# Side-chain changes in a minibinder modelled against a bacterial GNAT acetyltransferase

The target is a bacterial acetyltransferase of the GNAT family, whose members typically transfer an acetyl group from acetyl-CoA to a substrate. The site spans helices, strands and loops, and mixes hydrophobic, charged and glycine residues.

Target sequence: MQLHYQTLAYDALSRDQLYAILRLRAAVFVVEQNCPYQDLDDKDQASHHVLGLTEEGRLAAYTRLVPKGVSYPEYASIGRVITAPFARGKGVGRPLMTTSIAALFDLWGKQAIKISAQAHLQDFYGSVGFEGVGDIYDEDGIPHRAMVFY

Starting binder, a helical design of 91 residues: QQNMSPEERERRRRELRRKLMRVLERMRRMLRAARRAAESGQSLADAMSEQGIFLADQYPDMGLTPEQEFVKMFRDAVELALQLMAQLAAL

Co-folded model of the target and the binder:
């Protein structure tokens, strides 16, 4: 599956784009994971949003690029990593991450990127250059590990 | 035991217990999904999704079946539970 990527600051999103992003995040992180989770954490306004779109303009993949000092004092971050259900199993995950890393560097310069990854996805994030740091920890009942792209 | 007041120690203990209970509840949901898949013939991926736990199908090059991914997720949960229990025991 081939996607077209856009990276947009929060205030450059149309209302329809913002709605599509939040609908997808709610569907995956709240409904699909069956977990009461406040997905709207007030970081969207300071962030850039990576949209992976089908040829027809349907939102198939998404990440949030969070500037240094917002999630981590000393790191930029990539979060809210999503492949929409209709796009899963089609090789979208790695292109989404490599595009997001490149977009982050294009925005803010090459720098370390920190994420909080679900522990069982460490091999996936490792395949795009992240290295695990520290021990596994709890995040809402889900084992996580911090990982850094240097 | 470290340099905590009794109030700080009890607050930390309650926090760790809450985290441990969340991990154990997720493990219980995983086992419920595995049982349902075995009893009904429903796929493990679908049974897990009904429990709010999705398997990562964007990693086909990792060569993991749903069952292998389940085992990996469950082992991670056990490791986390053991870490939390060790921290509780140290208070």
């Amino acid at each position: 599956m081939q996607l077209h990527y856009q990276t947009l600051a929060y205030d450059a999103l149309s209302r329809d784009q913002l709605y599509a992003i939040l609908r997808l995040r709610a569907a995956v992180f709240v409904v699909e994971q069956n977990c009461p989770y406040q997905d709207l954490d007030d970081k969207d306004q300071a962030s850039h949003h990576v949209l992976g779109l089908t040829e027809e303009g349907r939102l198939a993949a998404y990440t949030r690029l969070v500037p240094k000092g917002v999630s981590y004092p000393e790191y930029a971050s990539i979060g809210r990593v999503i492949t929409a259900p209709f796009a899963r199993g089609k090789g979208v995950g790695r292109p989404l991450m490599t595009t997001s890393i490149a977009a982050l560097f294009d925005l803010w310069g090459k720098q370390a990127i920190k994420i909080s990854a679900q522990a069982h996805l460490q091999d996936f994030y490792g395949s795009v250059g992240f290295e695990g740091v520290g021990d596994i920890y709890d995040e809402d009942g889900i084992p996580h590990r911090a990982m850094v792209f240097y | 035991q470290q340099n905590m007041s009794p109030e700080e120690r009890e607050r930390r203990r309650r926090e760790l217990r809450r985290k441990l209970m969340r991990v154990l509840e997720r493990m219980r949901r995983m086992l419920r999904a595995a049982r349902r898949a075995a009893e009904s013939g429903q796929s493990l991926a679908d049974a897990m999704s009904e429990q709010g736990i999705f398997l990562a199908d964007q990693y086909p090059d990792m060569g993991l079946t749903p069952e292998q991914e389940f085992v990996k997720m469950f082992r991670d949960a056990v490791e986390l539970a053991l870490q939390l229990m060790a921290q509780l025991a140290a208070l």

All structures and binding effects described here come from computation, and none is measured. Each variant is built on and compared with the template, the best design up to that point. Mutations are always in the binder.

## 1. Positions 57, 59 and 83

D to S at position 57, Y to Q at position 59 and Q to M at position 83 appear neutral for predicted binding. Binder residue 59 gives up its packing against target L121 and F124, while binder M62 picks up L121. The new methionine trades a backbone hydrogen bond to target I136 for packing on D135 and I136. Gains may offset losses, and the template is unchanged.

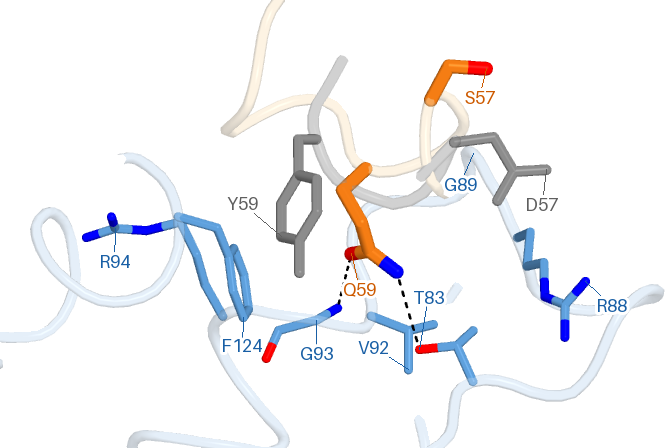
Y to Q at position 59 and D to S at position 57 near target T83, R88 and F124, with old side chains gray, new ones orange and target residues blue. These views use one predicted model apiece and draw its polar contacts as dashes; the text counts only contacts that most of the models share.

## 2. Positions 54, 59, 80 and 83

With F to H at position 54, Y to I at position 59, L to Y at position 80 and Q to Y at position 83, the binder is predicted to fall far short of the template. It cannot be placed reliably on the target. Binder L80 normally rests against target I136, Y137, D138 and P143, where a ring may be too bulky, although any of these mutations could be responsible.

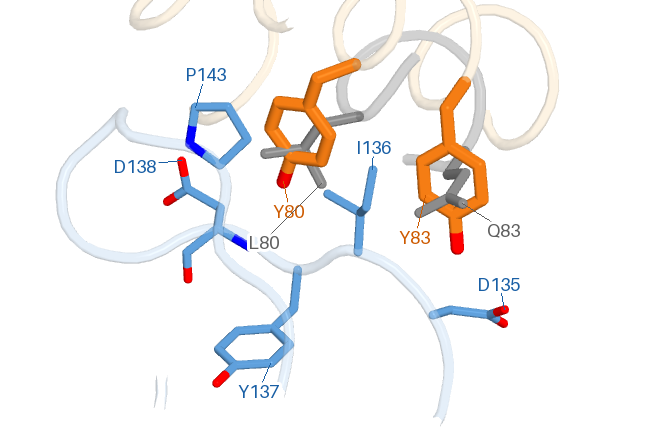
L to Y at position 80 and Q to Y at position 83, beside target D135 to D138 and P143.

## 3. Positions 51, 72 and 73

Q to H at position 51, K to H at position 72 and M to G at position 73 probably loosen modelled binding. Residue 51 stays clear of the target. Binder residue 72 loses its salt bridge to target D123, and both binder M73 and E69 lose their grip on target H120. Glycine has no side chain to cover that histidine and may also destabilize helix 4.

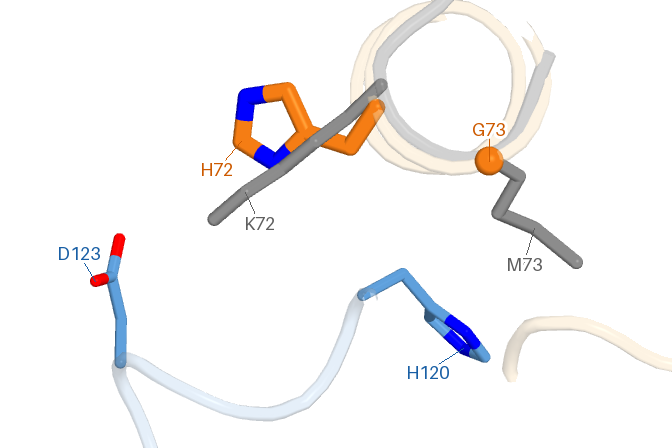
K to H at position 72 and M to G at position 73, with target H120 and D123.

## 4. Positions 51 and 61

Q to E at position 51 and D to S at position 61 give a much worse predicted binder. Residue 51 again makes no lasting contact. Binder D61 forms a salt bridge with target R94 in the template, whereas the uncharged serine holds nothing and the binder shifts on the target. The lost carboxylate is the likelier cause, though it is not tested alone.

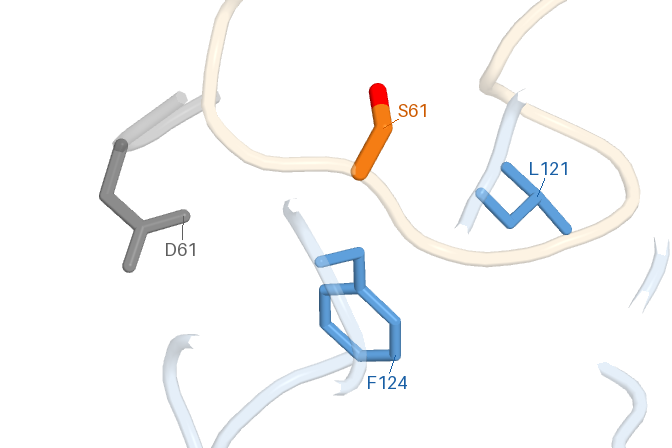
D to S at position 61 near target L121 and F124, with the old binder laid onto the new pose.

## 5. Positions 19, 51 and 69

The variant with K to R at position 19, Q to E at position 51 and E to Q at position 69 is expected to bind less avidly than the template. The arginine adds a salt bridge to target D138, but binder residue 69 no longer hydrogen-bonds to or packs against target H120. Binder Q83 also loses its bond to target I136. As in variant 3, a poorer outcome accompanies release of H120.

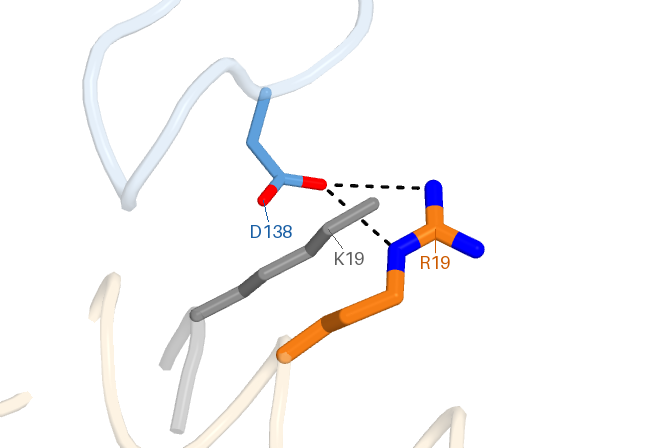
K to R at position 19, with target D138.

## 6. Positions 19, 58 and 61

K to H at position 19, Q to T at position 58 and D to W at position 61 appear to compromise predicted binding severely. No dependable complex emerges, so the new contacts are unknown. Tryptophan puts a large neutral ring where an acid pairs with target R94, consistent with a need for negative charge at binder position 61.

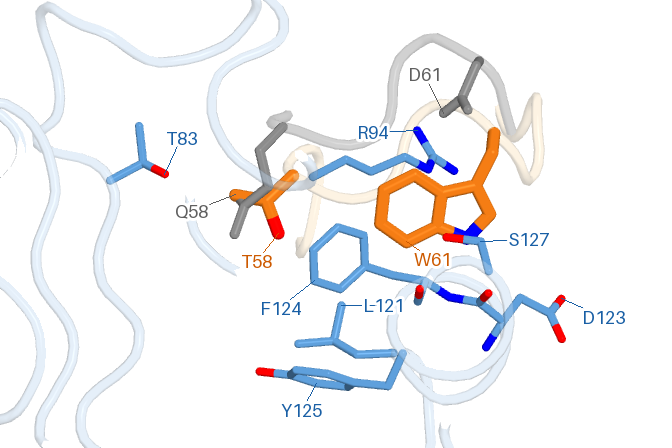
D to W at position 61 and Q to T at position 58, laid onto the earlier design's pose near target T83, R94, L121 and F124.

## 7. Positions 62, 72 and 79

With M to G at position 62, K to L at position 72 and E to V at position 79, the binder is predicted to roughly match the template, which is retained. Binder residue 62 leaves target D123 and F124, residue 72 loses its salt bridge to D123, and residue 79 only grazes target I136. These contacts seem dispensable, which points away from the salt bridge as the problem in variant 3.

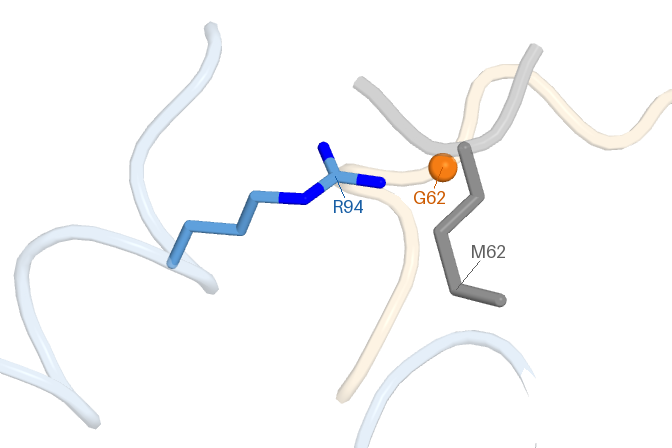
M to G at position 62 near target R94, with the old binder laid onto the new pose.

## 8. Positions 22, 59 and 61

R to L at position 22, Y to F at position 59 and D to A at position 61 probably make modelled binding far looser. The binding mode becomes uncertain. Phenylalanine keeps the ring that meets target L121 and F124, but alanine cannot pair with target R94. Leucine also removes a positive charge near target D140, so the cause remains ambiguous.

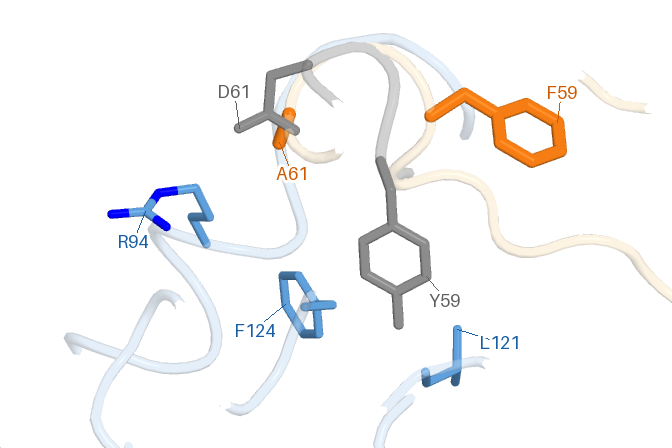
Y to F at position 59 and D to A at position 61, with target R94, L121 and F124.

## 9. Positions 54 and 61

F to Y at position 54 and D to E at position 61 yield essentially no change in predicted binding, and neither is carried forward. The tyrosine leaves target E32 and Q33. The glutamate lacks the former salt bridge but packs on target G91 and R94 and hydrogen-bonds to the backbone of G93 and R94. A carboxylate can apparently serve here by accepting bonds from backbone NH groups.

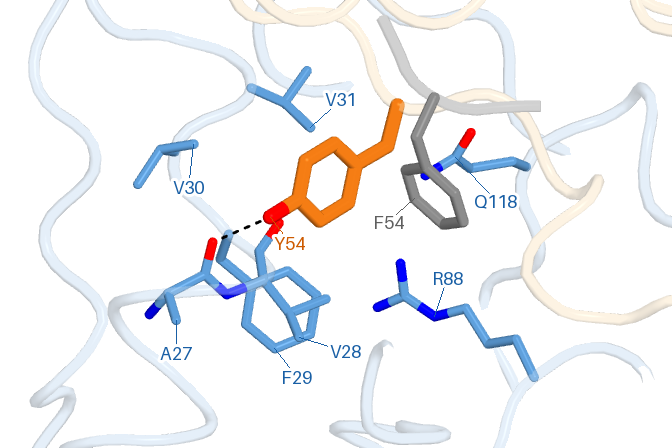
F to Y at position 54, with target A27 to V31, R88 and Q118.

## 10. Positions 49, 54, 57 and 60

The variant with S to R at position 49, F to K at position 54, D to P at position 57 and P to A at position 60 is expected to bind about as the template does, and is not kept. The arginine stays off the target, the lysine retains target Q33, and the alanine packs on target R88, which the proline brushes. This stretch of the binder seems accommodating.

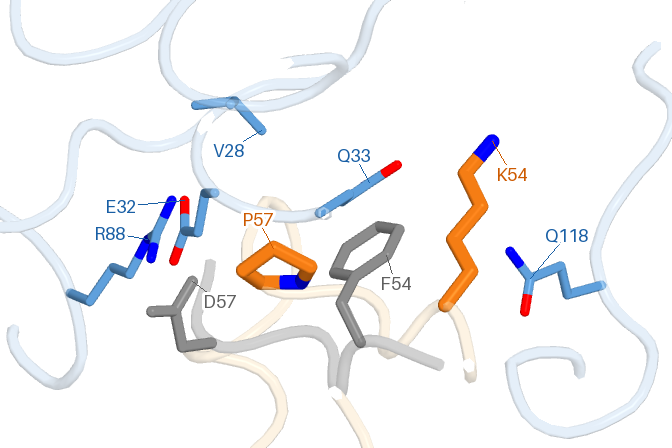
F to K at position 54 and D to P at position 57 near target E32, Q33 and R88, with the old binder laid onto the new pose.

## 11. Positions 52, 56, 61 and 80

G to S at position 52, A to S at position 56, D to E at position 61 and L to F at position 80 appear to harm predicted binding greatly. The binder has no well-defined placement. Since variant 9 tolerates the glutamate, suspicion falls on the other mutations. Serine 56 brings a hydroxyl toward hydrophobic target L121, and position 80 again carries a ring, as in variant 2.

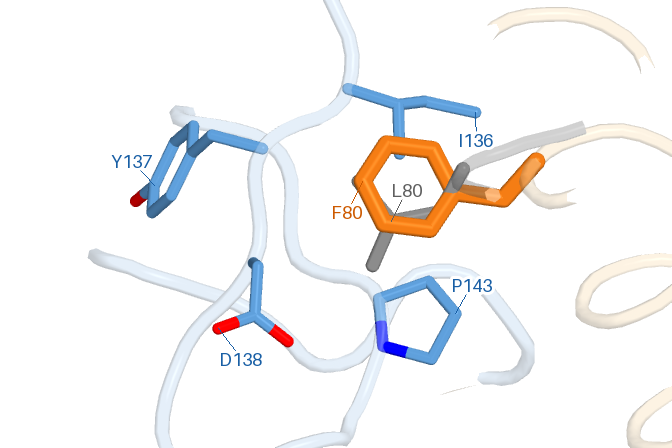
L to F at position 80, with target I136, Y137, D138 and P143.

## 12. Positions 72 and 73

With K to R at position 72 and M to L at position 73, the binder is predicted to underperform the template by a wide margin. Both mutations are conservative, yet no credible complex is found to explain the result. Branched leucine may fit against target H120 less well than flexible methionine, but an effect of the arginine cannot be excluded.

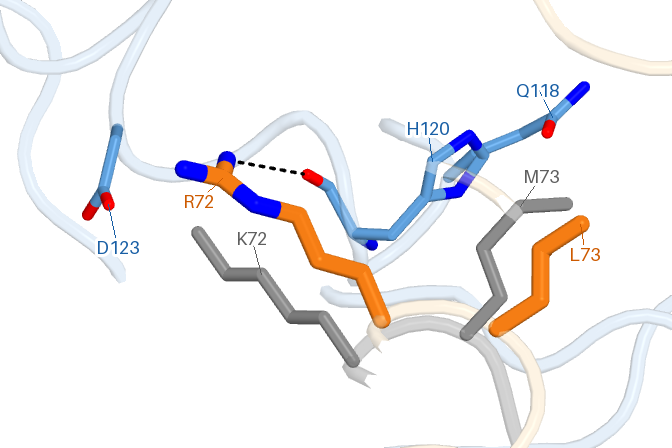
K to R at position 72 and M to L at position 73, with target Q118, H120 and D123.

## 13. Positions 19 and 58

K to Q at position 19 and Q to I at position 58 probably tighten modelled binding. Binder residue 19 still packs on target D138. Residue 58, which only skimmed target G89, now packs on R88, and binder P60 settles against G89. Isoleucine plausibly suits the aliphatic stem of that arginine, although the mutations are not tested separately. This variant becomes the template.

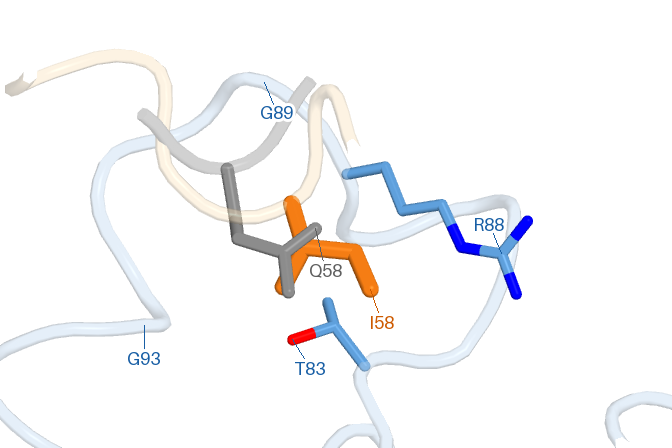
Q to I at position 58, with target T83, R88, G89 and G93.

## 14. Positions 54, 60, 62 and 72

F to M at position 54, P to Q at position 60, M to E at position 62 and K to L at position 72 give a better predicted binder. Binder residue 54 moves from target R88 to E32 and Q33, while binder Q60 and D57 engage R88, the latter through a salt bridge. Binder E62 keeps contact with target F124, which binder I58 now also reaches. The bridge from residue 72 to target D123 is lost. No single mutation can be credited, and all four enter the template.

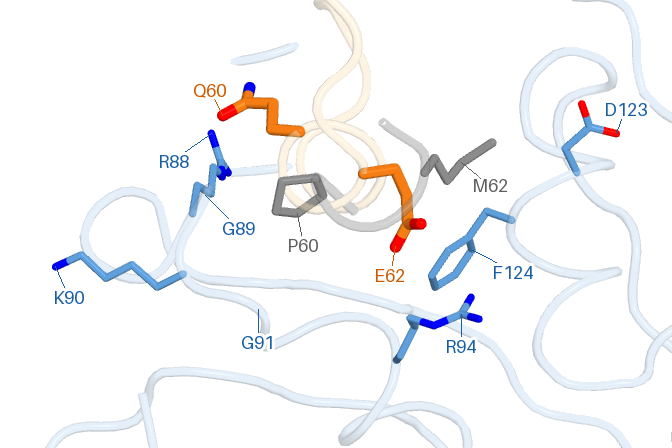
P to Q at position 60 and M to E at position 62, with target R88 to G91, R94, D123 and F124.

## 15. Positions 19, 22, 59 and 62

The variant with Q to N at position 19, R to Y at position 22, Y to R at position 59 and E to F at position 62 is expected to bind far less avidly than the template. The asparagine, arginine and phenylalanine all add contacts, with target D138, H120 and R94 respectively. However, binder R22 forms a salt bridge with D138 in this template, and tyrosine forfeits it. Placing a charge against hydrophobic target L121 may also be costly.

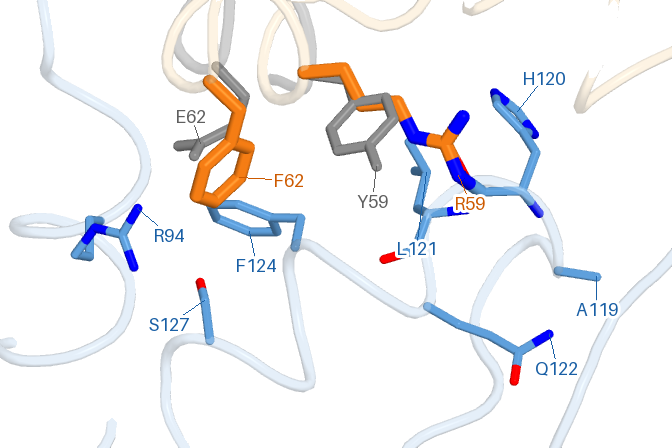
Y to R at position 59 and E to F at position 62, with target R94, H120, L121, F124 and S127.

## 16. Positions 22, 62, 72 and 79

R to A at position 22, E to D at position 62, L to I at position 72 and E to N at position 79 appear to weaken predicted binding sharply. Alanine cannot reach target D138 or D140, the shorter acid scarcely meets target F124, and asparagine lets go of target I136. Binder D61 also loses its backbone bonds to target K90 and V92. New packing by binder I72 on target H120 evidently does not compensate.

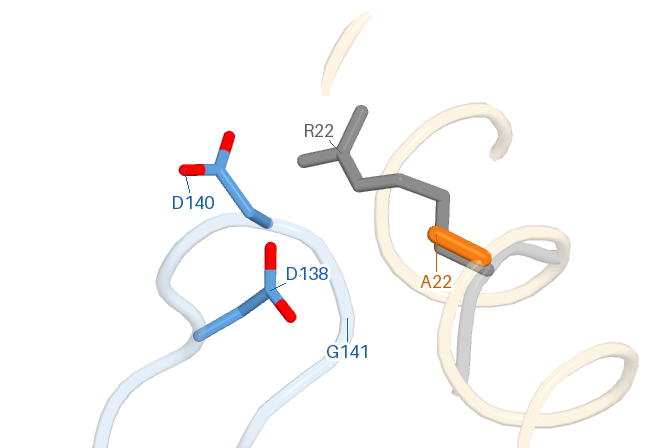
R to A at position 22, with target D138, D140 and G141.

## 17. Positions 22, 72, 79 and 80

With R to V at position 22, L to V at position 72, E to M at position 79 and L to F at position 80, the binder is predicted to fare far worse than the template. Its position on the target is unresolved. Two features of earlier large losses recur: removal of the arginine facing target D138, and an aromatic ring beside target I136 and P143. Either could suffice.

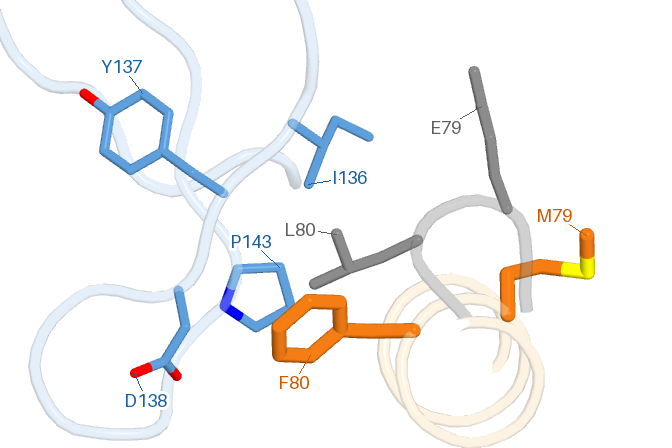
L to F at position 80 and E to M at position 79, with target I136, Y137, D138 and P143.

## 18. Positions 57, 59 and 84

D to P at position 57, Y to L at position 59 and L to I at position 84 probably make modelled binding tighter. Proline keeps the packing on target R88 but surrenders the salt bridge and a backbone bond to target T83. Leucine still packs on target L121, residue 84 stays off the interface, and binder D61 loses contact with target K90 and G91. The contacts do not explain the gain, though proline may stabilize the start of helix 3. All three mutations are kept.

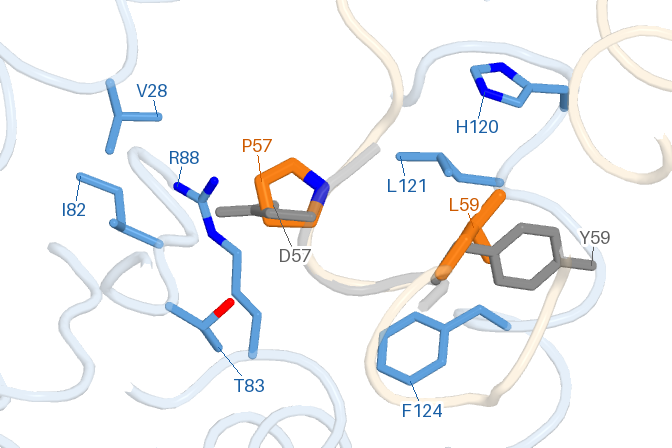
Y to L at position 59 and D to P at position 57, with target T83, R88, L121 and F124.

## What the predictions favor

Variant 18, which also carries the mutations of variants 13 and 14, is the best design overall. It is predicted to bind far better than the starting design, and its interface is modelled with confidence.

Final sequence: QQNMSPEERERRRRELRRQLMRVLERMRRMLRAARRAAESGQSLADAMSEQGIMLAPILQDEGLTPEQEFVLMFRDAVELALQIMAQLAAL

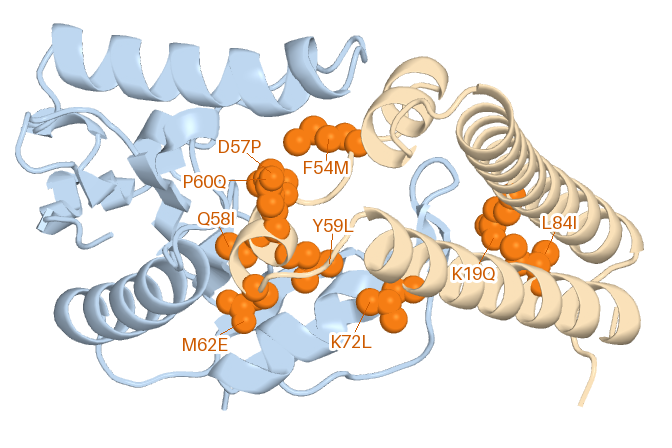
The final complex, with the target pale blue, the binder pale orange and side chains that differ from the start as orange spheres.

Because mutations arrive in groups, these preferences are inferences. The predictions favor a carboxylate at binder position 61, which in the final design bonds to the backbone of target G89, V92 and G93 while binder E62 pairs with target R94. They favor compact hydrophobic residues nearby, with binder A56, I58 and L59 on target L121, I58 also on F124, and P57 on R88. Target H120 is best served by binder E69 and M73, alongside the unmutated D76. Around target I136 to P143, the preferred residues are binder L80 for packing and R22 for a salt bridge to D138.

Binder positions 54, 57, 60 and 62 tolerate varied side chains, and the salt bridge from position 72 appears unnecessary. The changes to avoid are a neutral residue at 61, an aromatic ring at 80, loss of the arginine at 22, and replacement of E69 or M73, since every variant carrying one is predicted to bind more weakly than its template.